User: What is the target, and which part of it does the binder cover?

Advisor: It is a DUF2695 domain-containing protein from Spirosoma, possibly just one domain of it. The site is mostly helical, with a short loop, and mixes acidic side chains with hydrophobic ones. Every structure and outcome here comes from computation, not measurement.

User: The binder is a 93-residue minibinder, and these are the sequences.

Target: MNEKDKKKALKNQFKQQELNAFRQSLPISVDLFEQLFDFLDEHLDQETGVDFSLTRKFCDENDLNFATLQAWLIQNGAGDDAEVLWNVEEQFEKL

Starting binder: MSFRELMVRLLTVDPDMSEETREKRRKLMELAEEMAKGEITERQLKRFRRLSFLLALERGISPEEFRRAMAQAPGDLSGELRRVVELAREANQ

The predicted pose of the binder on its target:
Amino acid sequence: MNEKDKKKALKNQFKQQELNAFRQSLPISVDLFEQLFDFLDEHLDQETGVDFSLTRKFCDENDLNFATLQAWLIQNGAGDDAEVLWNVEEQFEKL
Amino acid sequence: MSFRELMVRLLTVDPDMSEETREKRRKLMELAEEMAKGEITERQLKRFRRLSFLLALERGISPEEFRRAMAQAPGDLSGELRRVVELAREANQ
Repeated sequence: MNEKDKKKALKNQFKQQELNAFRQSLPISVDLFEQLFDFLDEHLDQETGVDFSLTRKFCDENDLNFATLQAWLIQNGAGDDAEVLWNVEEQFEKL
Repeated sequence: MSFRELMVRLLTVDPDMSEETREKRRKLMELAEEMAKGEITERQLKRFRRLSFLLALERGISPEEFRRAMAQAPGDLSGELRRVVELAREANQ
């Protein structure tokens, strides 16, 4: 294996390690996140999206811990329901 | 309002636009540019509709007006988005 191939293999290994760490950090399943994104898309309007009220409702309906999910969402770039779609959903495109 | 008019409006930068809104516009523009290259995926379509809707709401476009414009989207969406991107770039010069 030449040096070029070795560098490419190391880059791919690091990418997979980052993706695995992201998967392991999730407070709920990927499937539940996809359901959350669809739920937010369905219910956001001109009067919502400036807080986490829809995410809270989703947690209540699915028996999920809102405080845990909210903390994770804030750490991953969402300060409200709308920002979940703007900033968090895209992180799932890599999976 | 037409599909083209809606999209150009969403992608045009206003002088008073907040940095947060500018970033949202930038994300939507990048997605539109990728879709304009052809071979649009279902994931791209879903995200495009979502982000366009959110930006439309932020910019004062009603849900009814948004849905009416989106229903007019042409069958050749990639070609239309290429034209939209051109128009938006010209407007932002």

Each variant is compared with the parent, the best design so far. What does E20->S + R47->F do?

Advisor: It scores far below the parent, with no reliable pose. Binder E20 sits near the like-charged target E83, while R47 forms salt bridges to target E89, E90 and E93 and hydrogen bonds to the L85 and W86 backbone. Phenylalanine can do neither, which plausibly outweighs any relief from removing E20's charge.

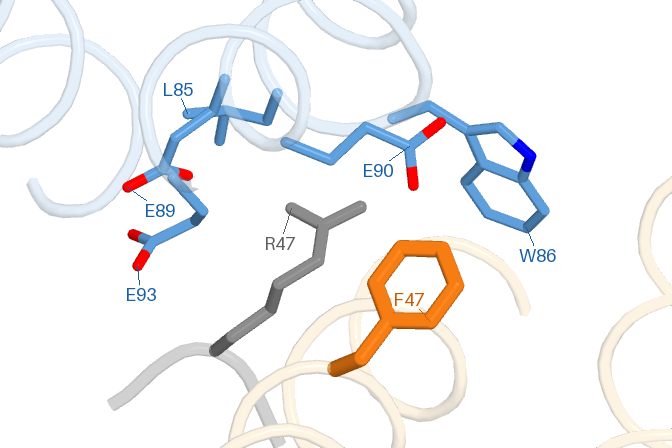
Binder R47->F beside target L85, W86, E89, E90 and E93, with the old side chain gray, the new one orange and target residues blue. Throughout, dashed lines are the polar contacts of just the one model drawn; the text follows the consensus of the predictions, so the two can differ.

User: What about K24->Y + L55->I?

Advisor: The calculation strongly disfavors it and cannot place the binder with confidence. Both original side chains rest against target W86. A rigid tyrosine or a beta-branched isoleucine may fit that ring less well, but their effects cannot be separated.

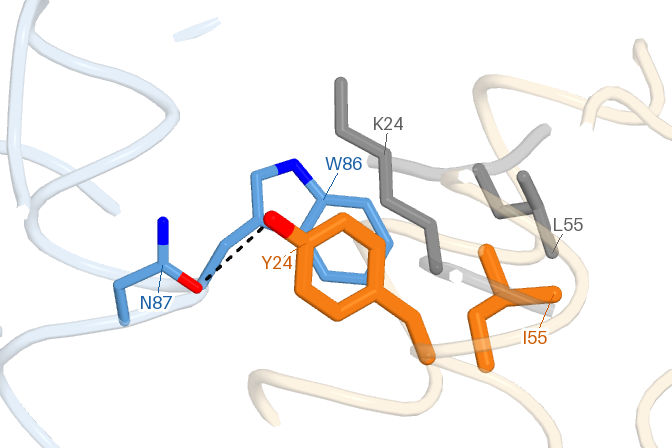
Binder K24->Y + L55->I near target W86 and N87.

User: And K24->R + R47->N?

Advisor: This comes out far behind in the prediction, without a dependable pose. Arginine keeps the charge of binder K24 beside target W86, but asparagine is short and neutral, so losing R47's reach to the target glutamates is the likelier cause.

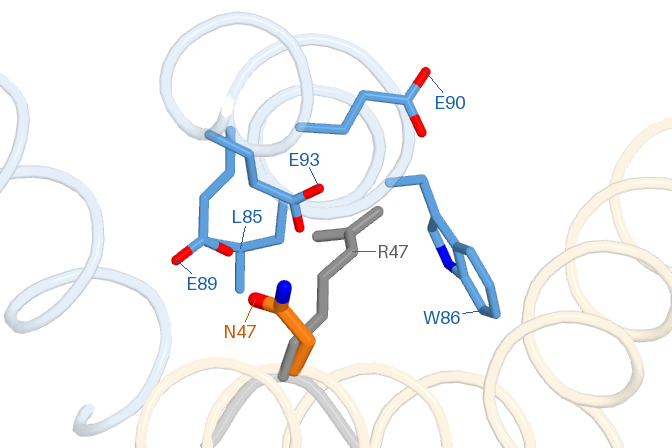
Binder R47->N, overlaid on the parent's pose, with target L85, W86, E89, E90 and E93.

User: How does K24->L + R50->I fare?

Advisor: The modelled interface deteriorates sharply, and the pose becomes uncertain. Binder R50 pairs with target D38, D41 and E89, lies against F37 and hydrogen bonds to its backbone. Isoleucine offers only hydrophobic surface to this acidic pocket. Leucine also removes the charge from binder position 24, next to target W86.

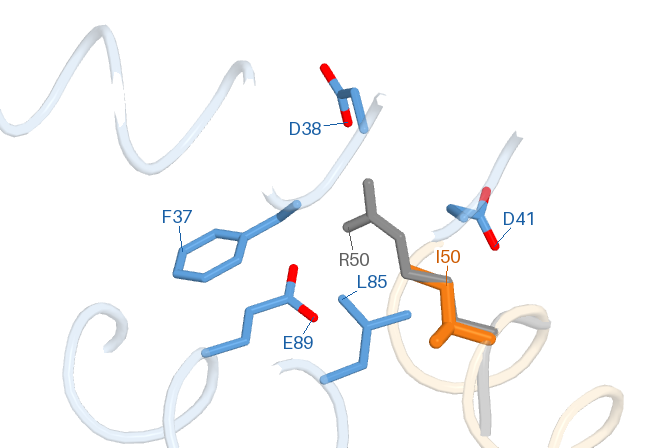
Binder R50->I, overlaid on the parent's pose, with target F37, D38, D41, L85 and E89.

User: What happens with K24->F + K46->E?

Advisor: It scores far lower, and no trustworthy complex emerges. Binder K46 forms a salt bridge with target D38, which glutamate would be expected to repel. Phenylalanine also replaces a flexible lysine against target W86, so either swap could matter.

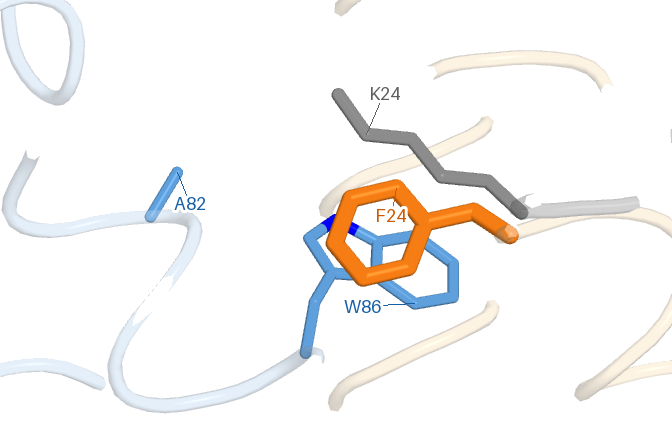
Binder K24->F, overlaid on the parent's pose, near target A82 and W86.

User: And R49->K + L51->Y?

Advisor: The modelled interaction gets much weaker. Binder K49 does not keep arginine's salt bridge to target D41, while Y51 still touches W86. Binder R50 gains contact with target L85, but R47 loses its bonds to L85 and E89, and L54 leaves L44. The larger tyrosine may be displacing its neighbors.

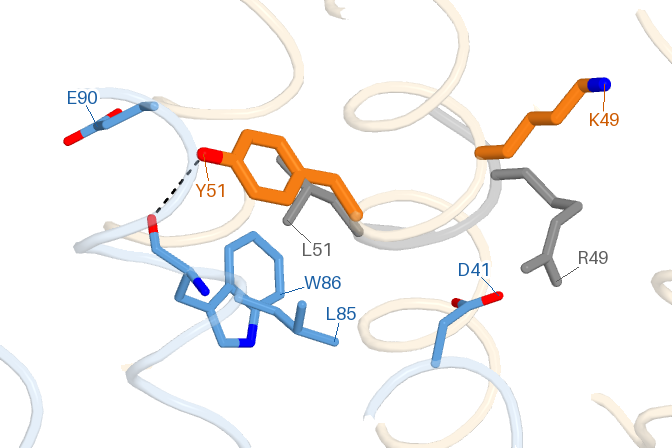
Binder L51->Y + R49->K with target D41, L85, W86 and E90.

User: What does E20->Q + L55->I give?

Advisor: It falls far behind in the prediction, with no settled pose. Glutamine removes a negative charge near target E83, which ought to be harmless. L55->I recurs here, suggesting that branching fits poorly against target W86, though it is never tested alone.

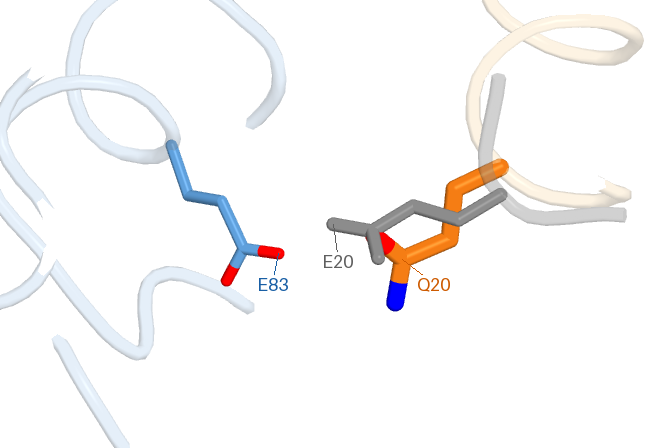
Binder E20->Q near target E83.

User: How about L57->K + S62->T?

Advisor: The calculation disfavors it. Binder K57 trades leucine's contact with target D45 and Q46 for hydrogen bonds to the L44 and E47 backbone, and position 62 loses a faint touch on Q46. Binder F53 and R67 pick up target D45, while R47 again lets go of L85 and its E89 salt bridge. The new polar contacts apparently do not compensate.

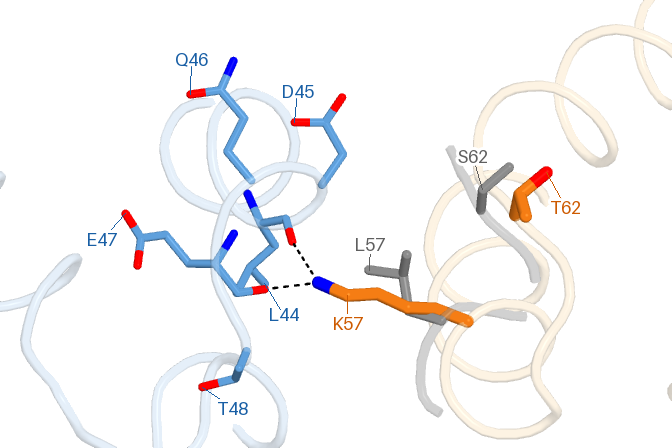
Binder L57->K + S62->T beside target L44, D45, Q46, E47 and T48.

User: And R50->Y + L54->V?

Advisor: It scores far below the parent and has no credible pose. Tyrosine cannot make binder R50's salt bridges. Binder L54 nestles among target L44, L85 and W86, where the shorter valine probably leaves a gap.

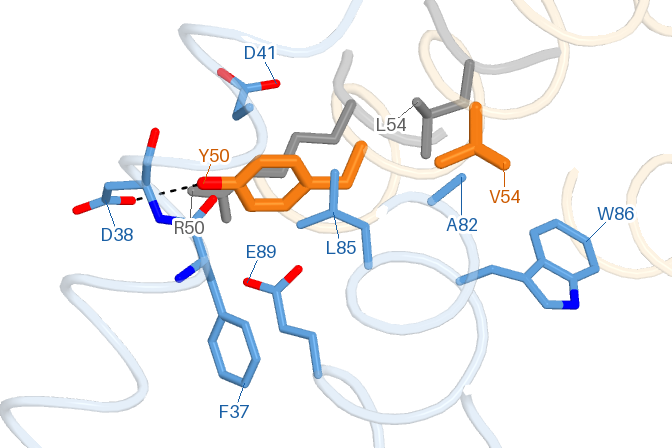
Binder R50->Y + L54->V with target F37, D38, D41, A82, L85, W86 and E89.

User: What comes of R50->E + L51->M?

Advisor: The modelled interface deteriorates badly, leaving the placement unresolved. Glutamate puts a negative charge among target D38, D41 and E89. That seems more disruptive than exchanging one hydrophobic residue for another against target W86.

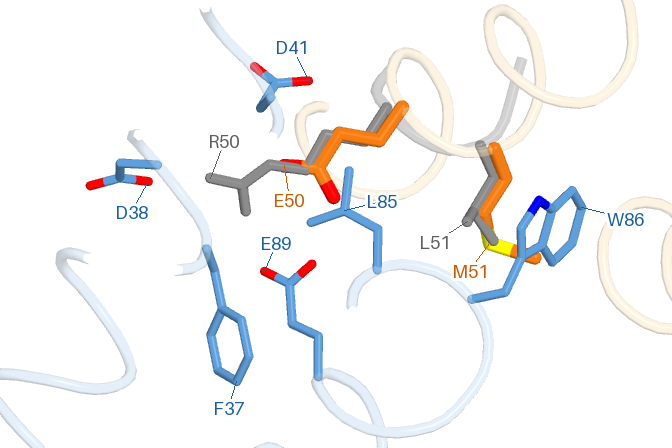
Binder R50->E + L51->M with target F37, D38, D41, L85, W86 and E89.

User: And E20->Q + R50->A?

Advisor: It is heavily disfavored by the calculation, again without a firm pose. Alanine is too small to clash, which suggests that simply losing binder R50's contacts is costly. Neutralizing E20 near target E83 brings no rescue.

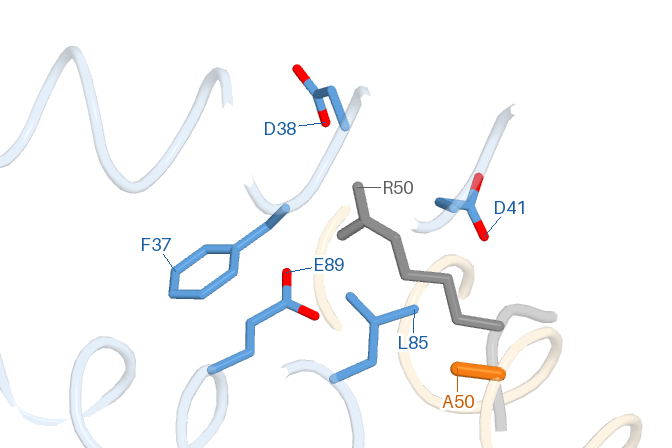
Binder R50->A with target F37, D38, D41, L85 and E89.

User: What about K46->Y + R50->A?

Advisor: This also lands far behind in the prediction, with the binder's position in doubt. Binder K46 and R50 both pair with target D38 in the parent, and neither replacement can balance its charge.

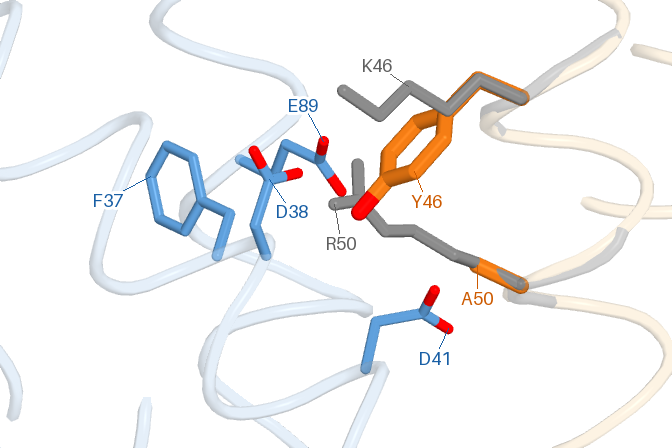
Binder R50->A + K46->Y, overlaid on the parent's pose, with target F37, D38, D41 and E89.

User: How does S2->T + L45->A do?

Advisor: It scores above the parent and takes its place. Neither binder position, 2 in a loop or 45 in the third helix, keeps a consistent hold on the target before or after. Binder R47 even loses its hydrogen bond to target L85 and salt bridge to E89, so the contacts do not explain the gain. Both swaps carry forward.

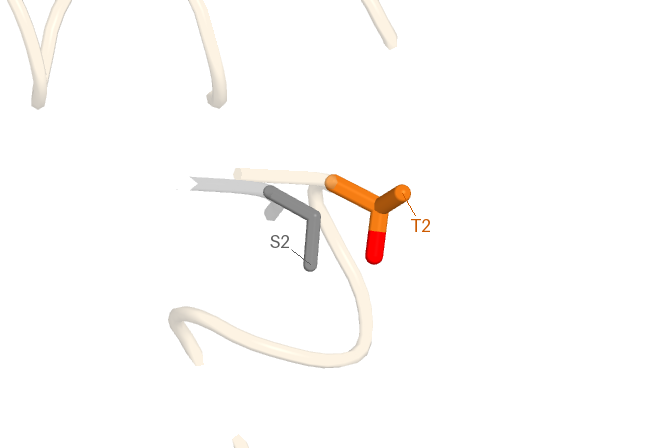
Binder S2->T, with no target residue close enough to draw.

User: On that parent, what does R50->K + P63->I do?

Advisor: The modelled interaction gets far weaker. Binder K50 bonds to target D41 and touches L85, but loses F37, D38 and E89. Position 63 only grazes target Q46 either way. Positive charge alone seems insufficient, as arginine's broad guanidinium group can span partners that lysine's amine cannot.

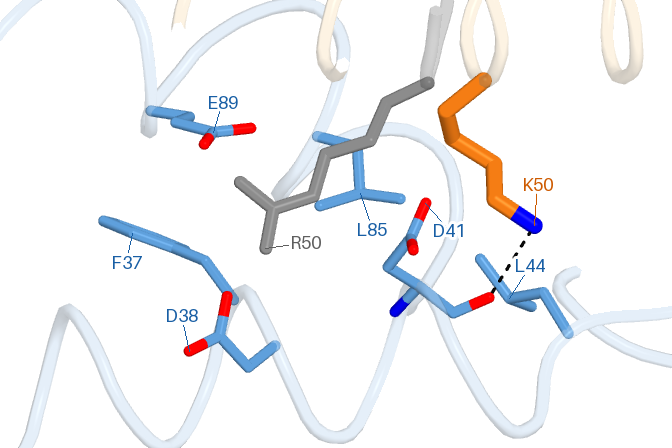
Binder R50->K with target F37, D38, D41, L44, L85 and E89.

User: And K24->I + L54->Y?

Advisor: It scores far lower, with no convincing pose. Both binder positions touch target W86. Tyrosine may overfill the space L54 occupies by target L44 and L85, just as valine may underfill it, though each comes with another swap.

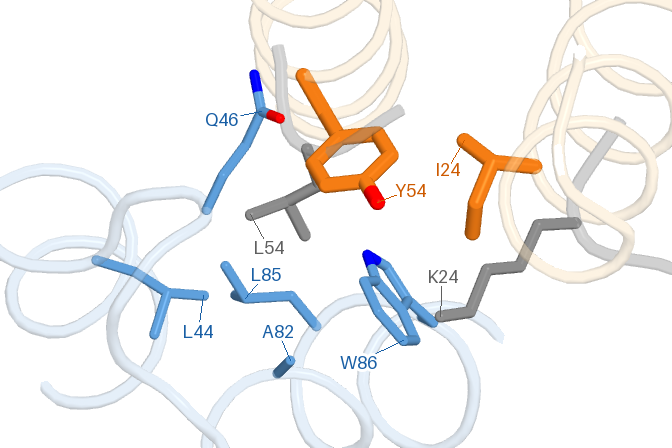
Binder L54->Y + K24->I with target L44, Q46, A82, L85 and W86.

User: What about R43->Q + F53->Y?

Advisor: The calculation disfavors it by a wide margin and finds no secure pose. In this parent, binder R43 pairs with target E34 and leans on E93, whereas F53 just brushes L44. Losing the arginine's charge is the more obvious explanation.

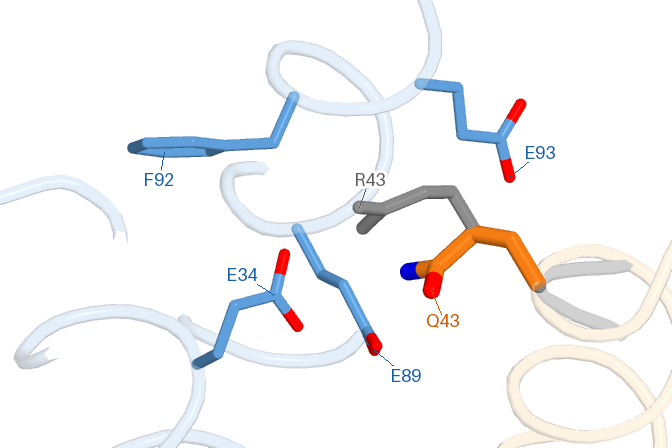
Binder R43->Q, overlaid on the parent's pose, with target E34, E89, F92 and E93.

User: How does K27->R + K46->I turn out?

Advisor: It comes out behind in the prediction. Binder R27 keeps lysine's contacts with target W86, N87 and E90, but I46 gives up the D38 salt bridge. Binder R47 regains its bonds to target L85 and E89, while R50 loses its hydrogen bond to F37, L54 leaves L44 and L55 leaves W86. The swap at 46 looks the likelier cause.

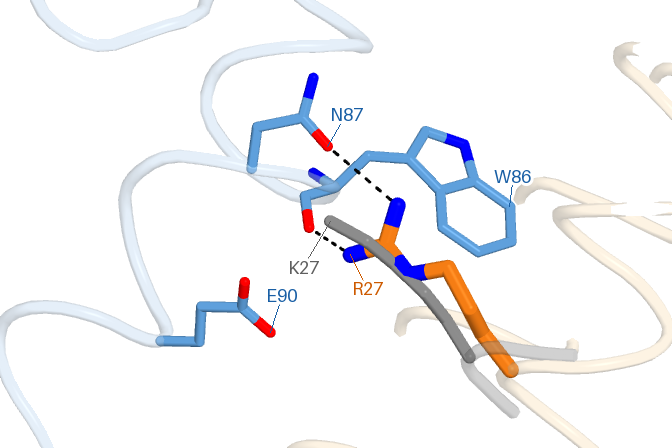
Binder K27->R with target W86, N87 and E90.

User: And L51->Q + L57->I?

Advisor: It scores about level with the parent, which stays. Binder Q51 still lies against target W86 and adds hydrogen bonds to the L85 and W86 backbone, while I57 loses the D45 and Q46 contacts. Binder R43 and R47 settle closer to target F92, E89 and E93, but K27 and R50 drop their hydrogen bonds to N87 and F37. Gains and losses may cancel.

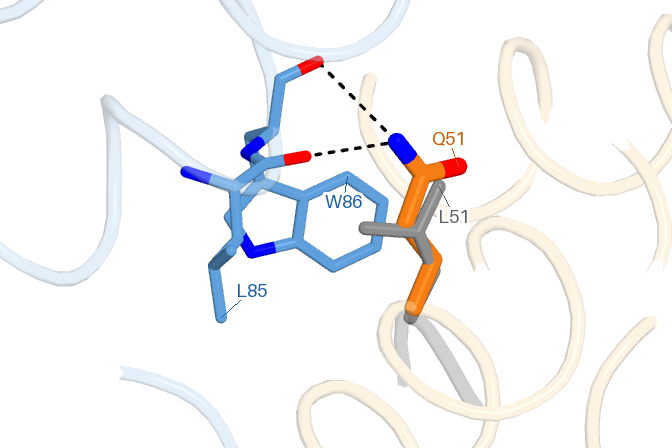
Binder L51->Q with target L85 and W86.

User: What does K27->R + F53->R do?

Advisor: The modelled interface improves, and this becomes the parent. Binder R27 again preserves lysine's contacts. Where F53 only skimmed target L44, R53 hydrogen bonds to the D41 and L44 backbone and takes over the D41 salt bridge from binder R49 and R50. Binder R43 also gains target F92, and R47 rests against E89. Arginine plausibly suits this acidic edge better than phenylalanine, though neither swap is isolated.

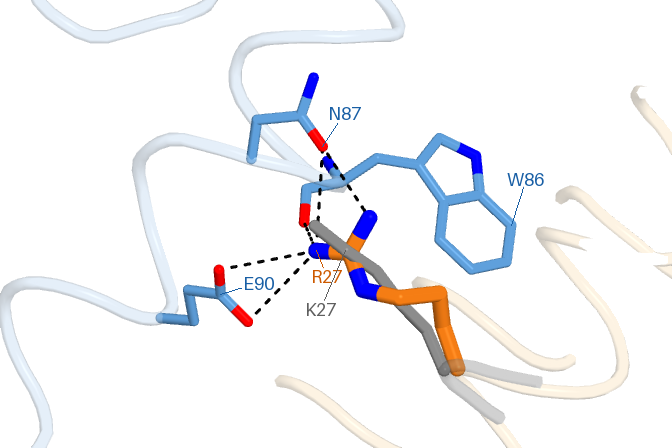
Binder K27->R beside target W86, N87 and E90.

User: Which design is best overall?

Advisor: The one carrying S2->T + K27->R + L45->A + F53->R. It scores far above the start, with a confidently predicted interface.

Final binder: MTFRELMVRLLTVDPDMSEETREKRRRLMELAEEMAKGEITERQAKRFRRLSRLLALERGISPEEFRRAMAQAPGDLSGELRRVVELAREANQ

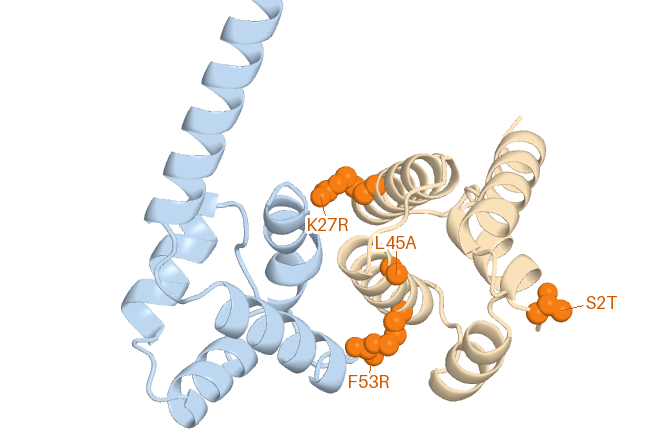
The whole final complex, with the target pale blue, the binder pale orange and side chains that differ from the start as orange spheres.

User: So what does this target want from a binder?

Advisor: The predictions favor long, positive side chains around a snug hydrophobic center. Binder R43 reaches target E34 and F92, R47 pairs with E90 and E93, R50 spans F37, D38 and E89, and R53 holds D41. Lysine or arginine at binder 27 links target W86, N87 and E90.

At the center, they favor leucine at binder 54 against target L44, L85 and W86, with K24 and L51 also on W86 and L57 along the D45 and Q46 loop. Glutamine appears tolerable at binder 51.

They disfavor every variant replacing binder R43, R47 or R50, even with lysine at 50, and those changing K24, K46, L54 or L55. Acidic side chains facing target D38 and bulky aromatics against W86 look best avoided. Since all swaps come in pairs, these preferences for individual positions remain inferences.